# Side-chain changes in an antibody Fv against a UPF0033 domain-containing protein

The antibody covered a surface of the target made mostly of β-strands, where acidic side chains lay beside small hydrophobic patches and both ends of the chain. The target was a UPF0033 domain-containing protein from Syntrophomonadaceae, possibly a single domain of it. All structures and binding outcomes described here were predicted by computation, and none came from an assay.

Target sequence: MDKLDVRGLSCPMPVLQTKKAIDKGAKELLILGTSQVAKENVLRLVKSQGFDANLTVDEKNDWEMEIKK

Starting design: VH: QVQLVETGGGLVQPGGSLRLSCEASEISSFPRTMTWVRQAPGKGLEWVSLISALGRTFLSDSLKGRFTVSRDNSKNTMNLEMNSLRAGDTAVYYCARKEWYGGRWIWVWGQGTTVTVSS VL: AIQLTQSPSSLSASVGDRVTITCQATHDINKKLNWYQQKPGKAPKLLIYDASNLHTGVPSRFSGSGFGTTFTFTISSLQPEDIATYFCHQGRNRQFIFGPGTKVEIK

Here is the predicted structure of the unmutated complex.
Amino acid sequence: MDKLDVRGLSCPMPVLQTKKAIDKGAKELLILGTSQVAKENVLRLVKSQGFDANLTVDEKNDWEMEIKK
Amino acid sequence: QVQLVETGGGLVQPGGSLRLSCEASEISSFPRTMTWVRQAPGKGLEWVSLISALGRTFLSDSLKGRFTVSRDNSKNTMNLEMNSLRAGDTAVYYCARKEWYGGRWIWVWGQGTTVTVSS
Amino acid sequence: AIQLTQSPSSLSASVGDRVTITCQATHDINKKLNWYQQKPGKAPKLLIYDASNLHTGVPSRFSGSGFGTTFTFTISSLQPEDIATYFCHQGRNRQFIFGPGTKVEIK
């Protein structure tokens, strides 16, 4: 199980780091973030890559997302 | 297909305590989000608590201070400690776990365990 | 906090009838609304997720639609085995929110 912490990172780093992990072959990730913009962009990315996402925490400035393919 | 089994229900007097456990039949590759939901006789479903994949715990505001949720990943269980029980806590308690099924995340539910708070 | 209401609270219909249930949310929840079926003594069973998607193995007579604050659930042709209580459910954030339920019976 891989964790990816993108809290405190500016755009586009959350998306870039997520894509980097996926490109390295991750099939399942737990992603931590704060920005709602990052959340939406990461969601868009992971869905485009064939993953389904589960927001286990979805607060104004605090989110956790499980993704799996 | 994972199966969830709740245990620990029973008859308890007001002011008493009870510990519920939810055991999953299969170990996941990493912790899954789990939740407790209760249903009083003849009533709708009421959220009780949740524990996230990272182990962060959340409880319904009305139950804070009386209930505690925890998880033991080595035993693949979630527990609900219930203290200072009162008649309004009488319900069937269901656990549910977020599972990967058919290419999607879904909630899988247990069959429930009954808690009766009565003199 | 988001609250869900349902209408009607109960209904009675004939086999083969089209049945529609409405769920209202107090805040915009996009498409994050699910529909569950619950028969007496059983755990809730997922039918529709994210407003309109049919869960695997659910008969095609069940459908859902909606966006934002207003959602509908439809049984196109009611069958005897569809006698149950139906709940809308919003699982966004850590506090799960359920509608009060709609009891469906056969005339």

HC and LC mark the antibody's heavy and light chains, and residues without either label belong to the target. Numbering runs sequentially along each chain and follows no antibody scheme. Each trial was compared with the working design, the best one up to that point.

## Trial 1: HC serine 52 to glycine

HC Ser52, in CDR-H2, donated a hydrogen bond to the target's Glu64. Its replacement by glycine was predicted to be tolerated, and the working design stayed as it was. Glycine made no steady contact, and HC Leu54 also lost its packing against Glu64, so neither interaction appeared essential.

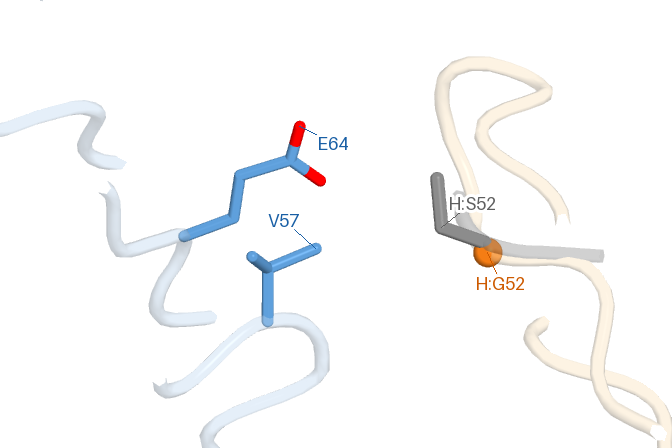
HC serine 52 to glycine near target Val57 and Glu64, with the old side chain in gray, the new residue in orange and target residues in blue. Dashes in these pictures mark polar contacts in a single prediction; a bond that most other predictions lack is treated as absent in the text.

## Trial 2: HC arginine 32 to phenylalanine

In CDR-H1, HC Arg32 formed a salt bridge with Glu28 while lying close to the like-charged Lys68. Phenylalanine was predicted to be severely damaging and was rejected. The variant could not be placed on the target with confidence. Losing a positive partner for Glu28 probably outweighed any relief of repulsion from Lys68.

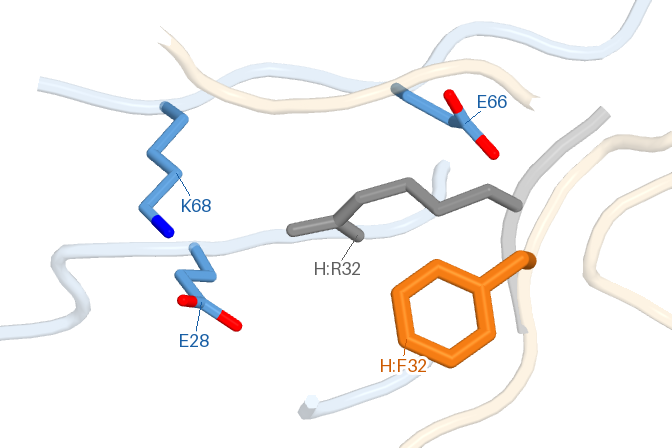
HC arginine 32 to phenylalanine, with target Glu28, Glu66 and Lys68.

## Trial 3: HC arginine 56 to histidine

HC Arg56 of CDR-H2 rested against Val57 and formed salt bridges with Asp62 and Glu64. The change to histidine was predicted to impair binding greatly, so arginine stayed. No reliable binding arrangement emerged. Histidine is shorter and mostly uncharged at neutral pH, and it presumably could not satisfy this acidic pair.

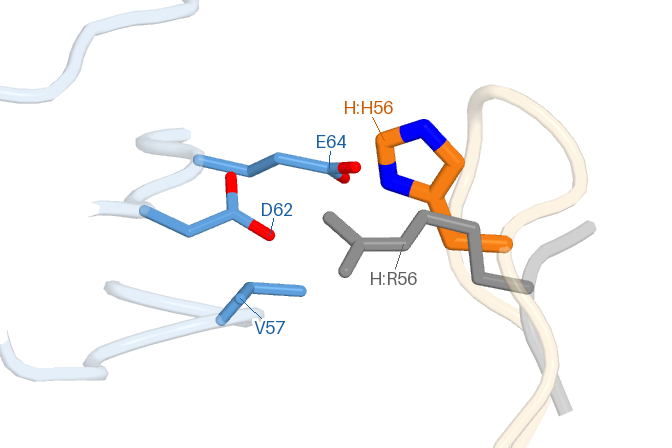
HC arginine 56 to histidine, with target Val57, Asp62 and Glu64.

## Trial 4: HC tryptophan 105 to phenylalanine

HC Trp105, in CDR-H3, lay across Asp52, Ala53, Asn54, Glu66 and Lys68. Its backbone was hydrogen-bonded to Asp52, and it made further hydrogen bonds to the backbone of Asp52 and Glu66. Phenylalanine was predicted to be advantageous and entered the working design.

HC Phe105 kept the bond from its own backbone and all the packing partners, and it also reached Ile67, although the other hydrogen bonds disappeared. The smaller ring may have settled more closely against the strands, making fit more valuable than tryptophan's polar group.

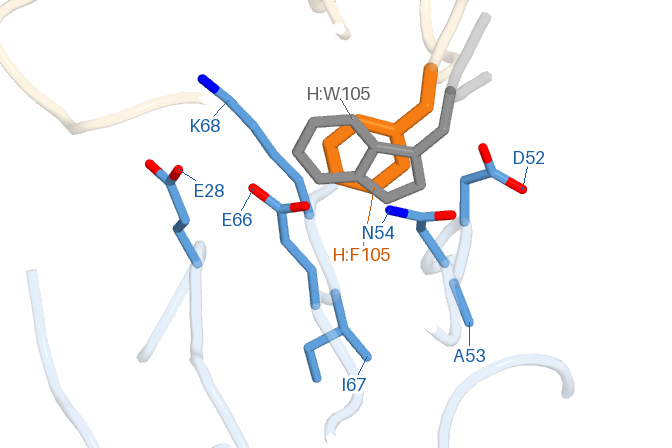
HC tryptophan 105 to phenylalanine, with target residues including Asp52, Asn54, Glu66, Ile67 and Lys68.

## Trial 5: HC alanine 53 to proline

HC Ala53 of CDR-H2 touched Leu30. Proline at this position was predicted to improve binding by a large margin and was carried forward.

HC Pro53 lay against Thr56 instead, and HC Phe58 gained contact with Glu59. Meanwhile, HC Phe30 left Glu28, HC Leu54 left Glu64, and HC Ser52 lost its hydrogen bond to Glu64. Because proline restricts the backbone, it may have held the loop in a shape better matched to the surface. The exchange of contacts alone did not explain so large a gain.

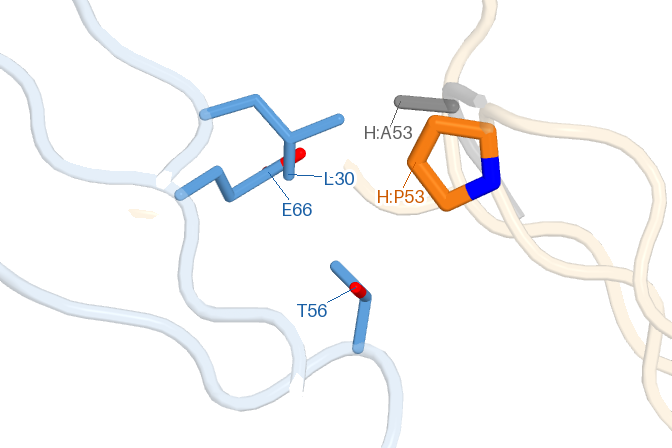
HC alanine 53 to proline, with target Leu30, Thr56 and Glu66.

## Trial 6: HC arginine 104 to lysine

HC Arg104, in CDR-H3, only grazed Asp52. Lysine was predicted to be harmless but offered no clear gain, and it was not adopted. It did form a salt bridge with Asp52. Such a pair, if exposed to water, may contribute little net energy.

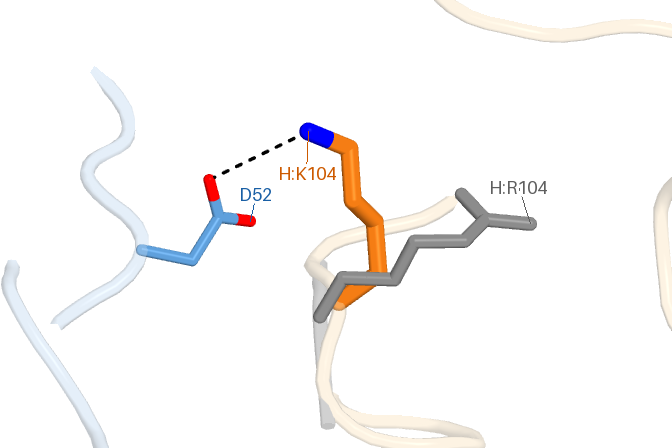
HC arginine 104 to lysine, with target Asp52.

## Trial 7: HC phenylalanine 30 to serine

The ring of HC Phe30, in CDR-H1, sat against Met1 and Leu30. Trimming it to serine was predicted to leave binding about the same, and phenylalanine remained in the working design. Serine still touched Met1 but no longer reached Leu30, suggesting that the ring's hydrophobic contact was dispensable.

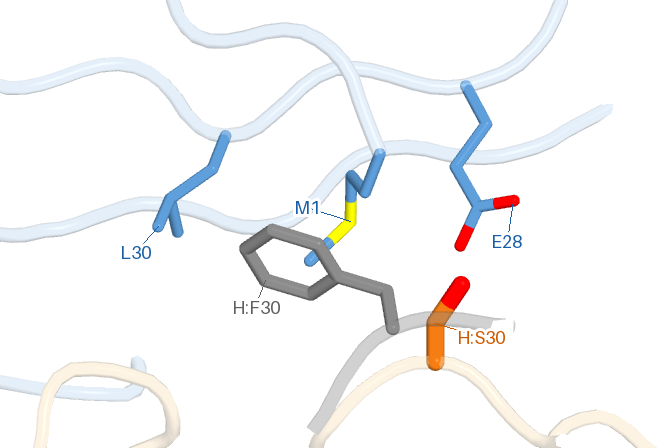
HC phenylalanine 30 to serine, with target Met1, Glu28 and Leu30.

## Trial 8: HC phenylalanine 105 to asparagine

HC Phe105 covered Asp52 through Asn54 as well as Glu66 through Lys68, with a backbone hydrogen bond to Asp52. Asparagine was predicted to be highly harmful and was discarded. The resulting complex was too uncertain for its contacts to be read. A small polar amide probably could not replace the broad face of the ring.

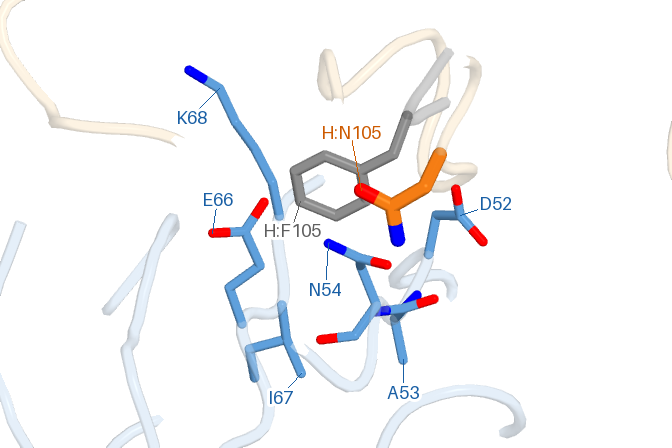
HC phenylalanine 105 to asparagine, laid onto the earlier design's pose, with target Asp52 to Asn54 and Glu66 to Lys68.

## Trial 9: HC phenylalanine 58 to serine

In CDR-H2, HC Phe58 leaned on Val57 and Glu59. The change to serine was predicted to impair binding and was not kept. Serine had no lasting contact with the target. New contacts appeared elsewhere, between HC Phe30 and Glu28, HC Pro31 and Met1, and HC Ser52 and Thr56, but they apparently did not compensate for the missing ring.

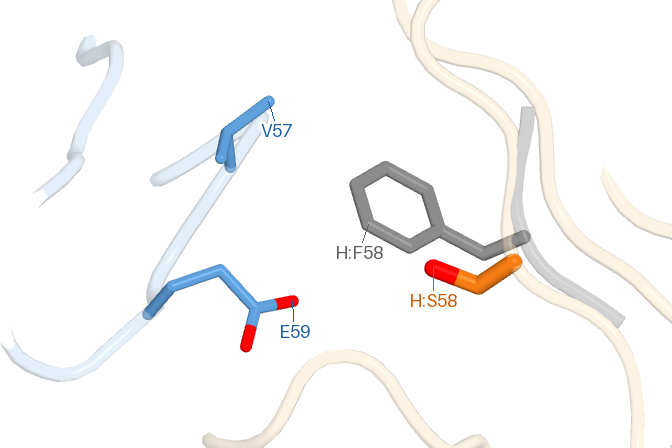
HC phenylalanine 58 to serine, with target Val57 and Glu59.

## Trial 10: LC arginine 92 to phenylalanine

LC Arg92, in CDR-L3, formed salt bridges with Glu40 and Asp58 and lay near the positive Lys39. Phenylalanine was predicted to be tolerated, without displacing the working design. It found no stable partner, and HC Phe58 lost contact with Glu59. The salt bridges may have been worth little, or their loss may have been offset by relief from Lys39.

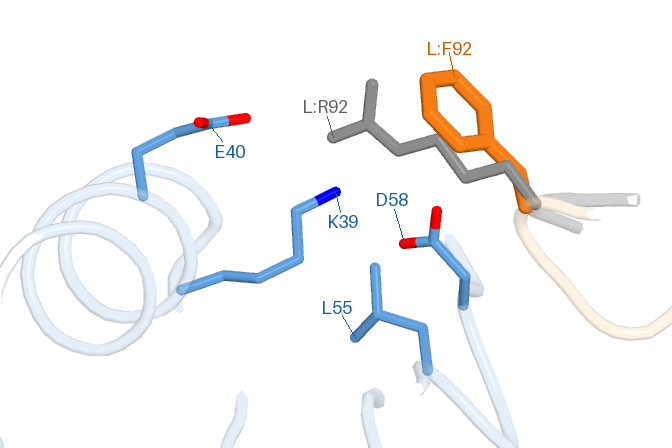
LC arginine 92 to phenylalanine, with target Lys39, Glu40, Leu55 and Asp58.

## Trial 11: HC serine 52 to glutamate

By this stage HC Ser52 only brushed Thr56, Val57 and Glu64. Glutamate was predicted to be very damaging, and serine was retained. The variant gave no dependable model of the complex. Since glycine had been tolerated earlier, the likely cause was added bulk or a negative charge beside Glu64, more than the loss of the hydroxyl.

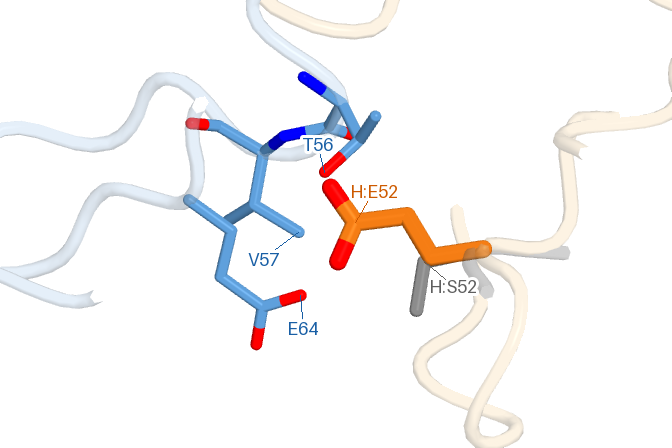
HC serine 52 to glutamate, laid onto the earlier design's pose, with target Thr56, Val57 and Glu64.

## Trial 12: HC phenylalanine 105 to serine

HC Phe105 still bridged the strands carrying Asp52 to Asn54 and Glu66 to Lys68. With serine in its place, binding was predicted to be strongly impaired, and the change was dropped. As with asparagine, the antibody's position was uncertain. Both results suggested that this site needed a large hydrophobic side chain, even though many surrounding residues were polar.

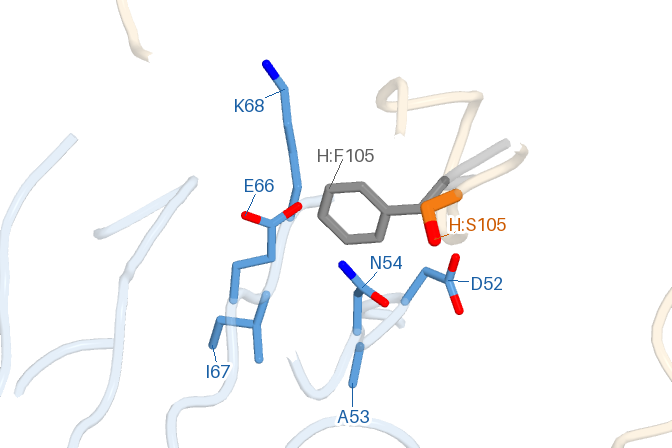
HC phenylalanine 105 to serine, laid onto the earlier design's pose, with target Asp52 to Asn54 and Glu66 to Lys68.

## Trial 13: HC arginine 104 to tyrosine

HC Arg104 had only marginal contact with Asp52. Tyrosine was predicted to be harmful and was set aside. Its contact with Asp52 was equally marginal, so packing did not account for the decline. Given that lysine had been tolerated, a positive charge near this acidic surface may have mattered.

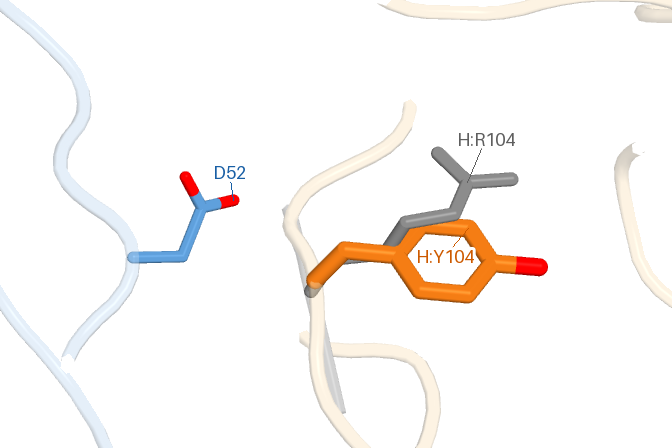
HC arginine 104 to tyrosine, with target Asp52.

## Trial 14: HC proline 53 to arginine

HC Pro53 was seated against Thr56. Arginine was predicted to impair binding severely, so proline stayed. HC Arg53 formed salt bridges with Glu28 and Glu66, but HC Arg32 lost its own bridge to Glu66, and HC Phe30 moved off Leu30. The new arginine probably competed with HC Arg32 for the same acidic groups, while the loop also lost proline's constraint.

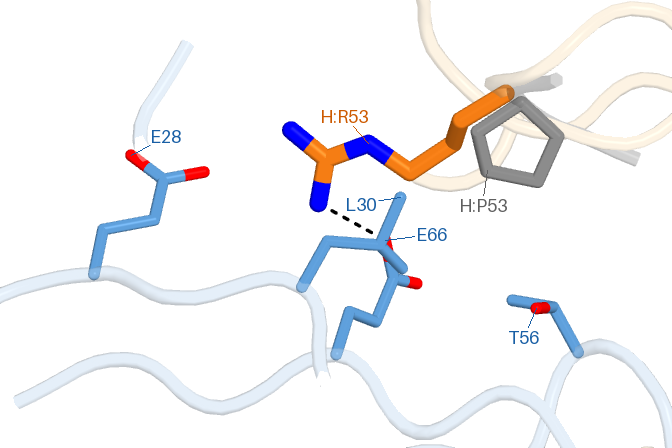
HC proline 53 to arginine, with target Glu28, Leu30, Thr56 and Glu66.

## Trial 15: HC tryptophan 100 to phenylalanine

HC Trp100, in CDR-H3, made contact with Asp52 and the C-terminal Lys68 and Lys69. Phenylalanine was predicted to be helpful and joined the working design. It stayed against both lysines and gave up Asp52. The smaller ring may have fitted their aliphatic stems more comfortably, though no new contact explained the gain.

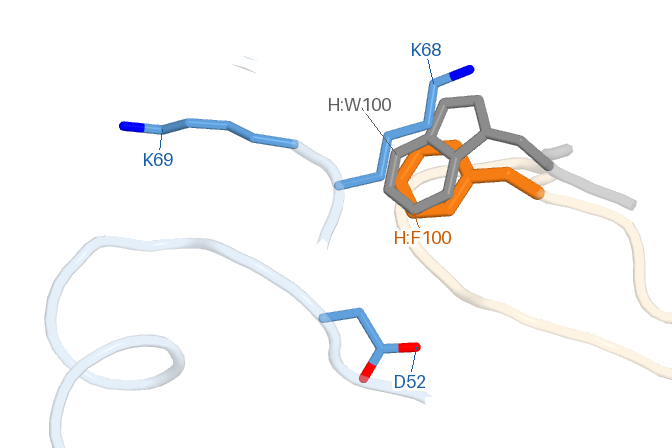
HC tryptophan 100 to phenylalanine, with target Asp52, Lys68 and Lys69.

## Trial 16: HC phenylalanine 58 to leucine

HC Phe58 continued to rest on Val57 and Glu59. Leucine was predicted to be damaging and was not taken forward. It no longer reached Val57 and scarcely met Glu59. Together with the serine result, this suggested that hydrophobic character alone was insufficient and that the ring's reach or flat shape mattered.

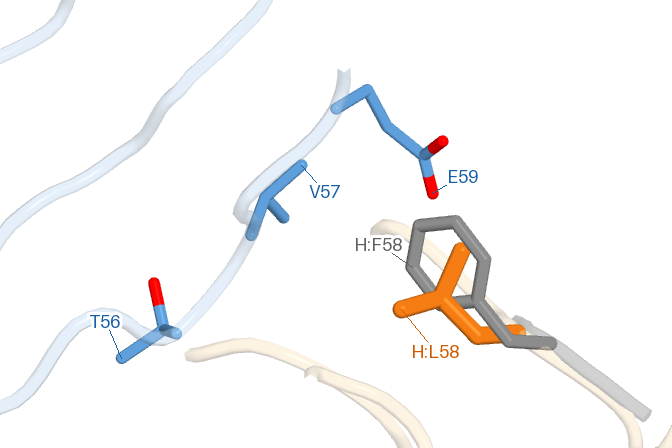
HC phenylalanine 58 to leucine, with target Thr56, Val57 and Glu59.

## Trial 17: HC arginine 104 to lysine

With HC Phe100 now present, HC Arg104 still made only glancing contact with Asp52. Lysine was again predicted to be tolerated, and the working design was unchanged. This time it packed against Asp52 without a salt bridge, consistent with charge mattering more here than any particular pairing.

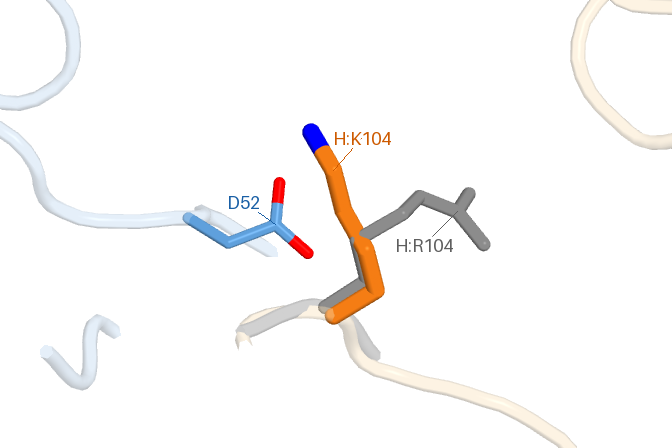
HC arginine 104 to lysine, with target Asp52.

## The final design

The best design overall carried HC tryptophan 105 to phenylalanine, HC alanine 53 to proline and HC tryptophan 100 to phenylalanine. It was predicted to bind far better than the starting design, and its interface was modelled with confidence.

Final design: VH: QVQLVETGGGLVQPGGSLRLSCEASEISSFPRTMTWVRQAPGKGLEWVSLISPLGRTFLSDSLKGRFTVSRDNSKNTMNLEMNSLRAGDTAVYYCARKEFYGGRFIWVWGQGTTVTVSS VL: AIQLTQSPSSLSASVGDRVTITCQATHDINKKLNWYQQKPGKAPKLLIYDASNLHTGVPSRFSGSGFGTTFTFTISSLQPEDIATYFCHQGRNRQFIFGPGTKVEIK

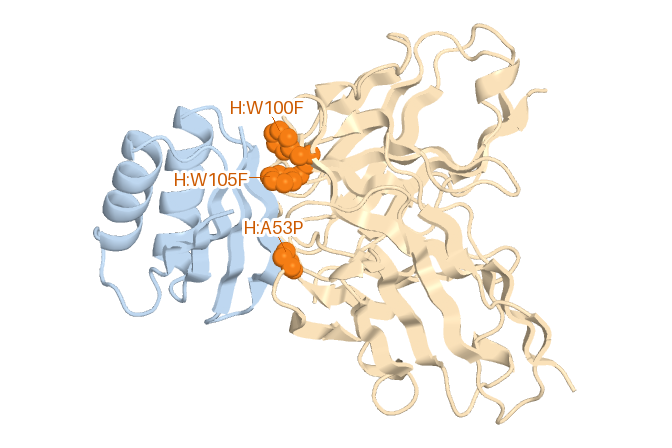
The whole final complex, with the target in pale blue, the antibody in pale orange and the side chains that differ from the start as orange spheres.

## What the predictions favored on this target

The predictions favored aromatic rings lying across the strands. HC position 105, over Asp52 to Asn54 and Glu66 to Lys68, did best with phenylalanine, less well with tryptophan and very poorly with small polar residues. Phenylalanine also outperformed tryptophan at HC position 100, against Lys68 and Lys69, and both leucine and serine at HC position 58, against Val57 and Glu59.

The acidic patches favored HC Arg32, paired with Glu28 and Glu66, and HC Arg56, paired with Asp62 and Glu64. HC position 104 accepted either arginine or lysine. Within CDR-H2, the preference was for proline at HC position 53 and a small uncharged residue at HC position 52. HC Phe30 and LC Arg92 each tolerated the one replacement tried, while HC Leu54, HC Lys98 and LC Arg94 contacted the target but went untested.

The predictions argued against shrinking the rings at HC positions 58 and 105, removing the charges at HC positions 32, 56 and 104, placing glutamate beside Glu64, or adding an arginine where the acidic groups already had a partner.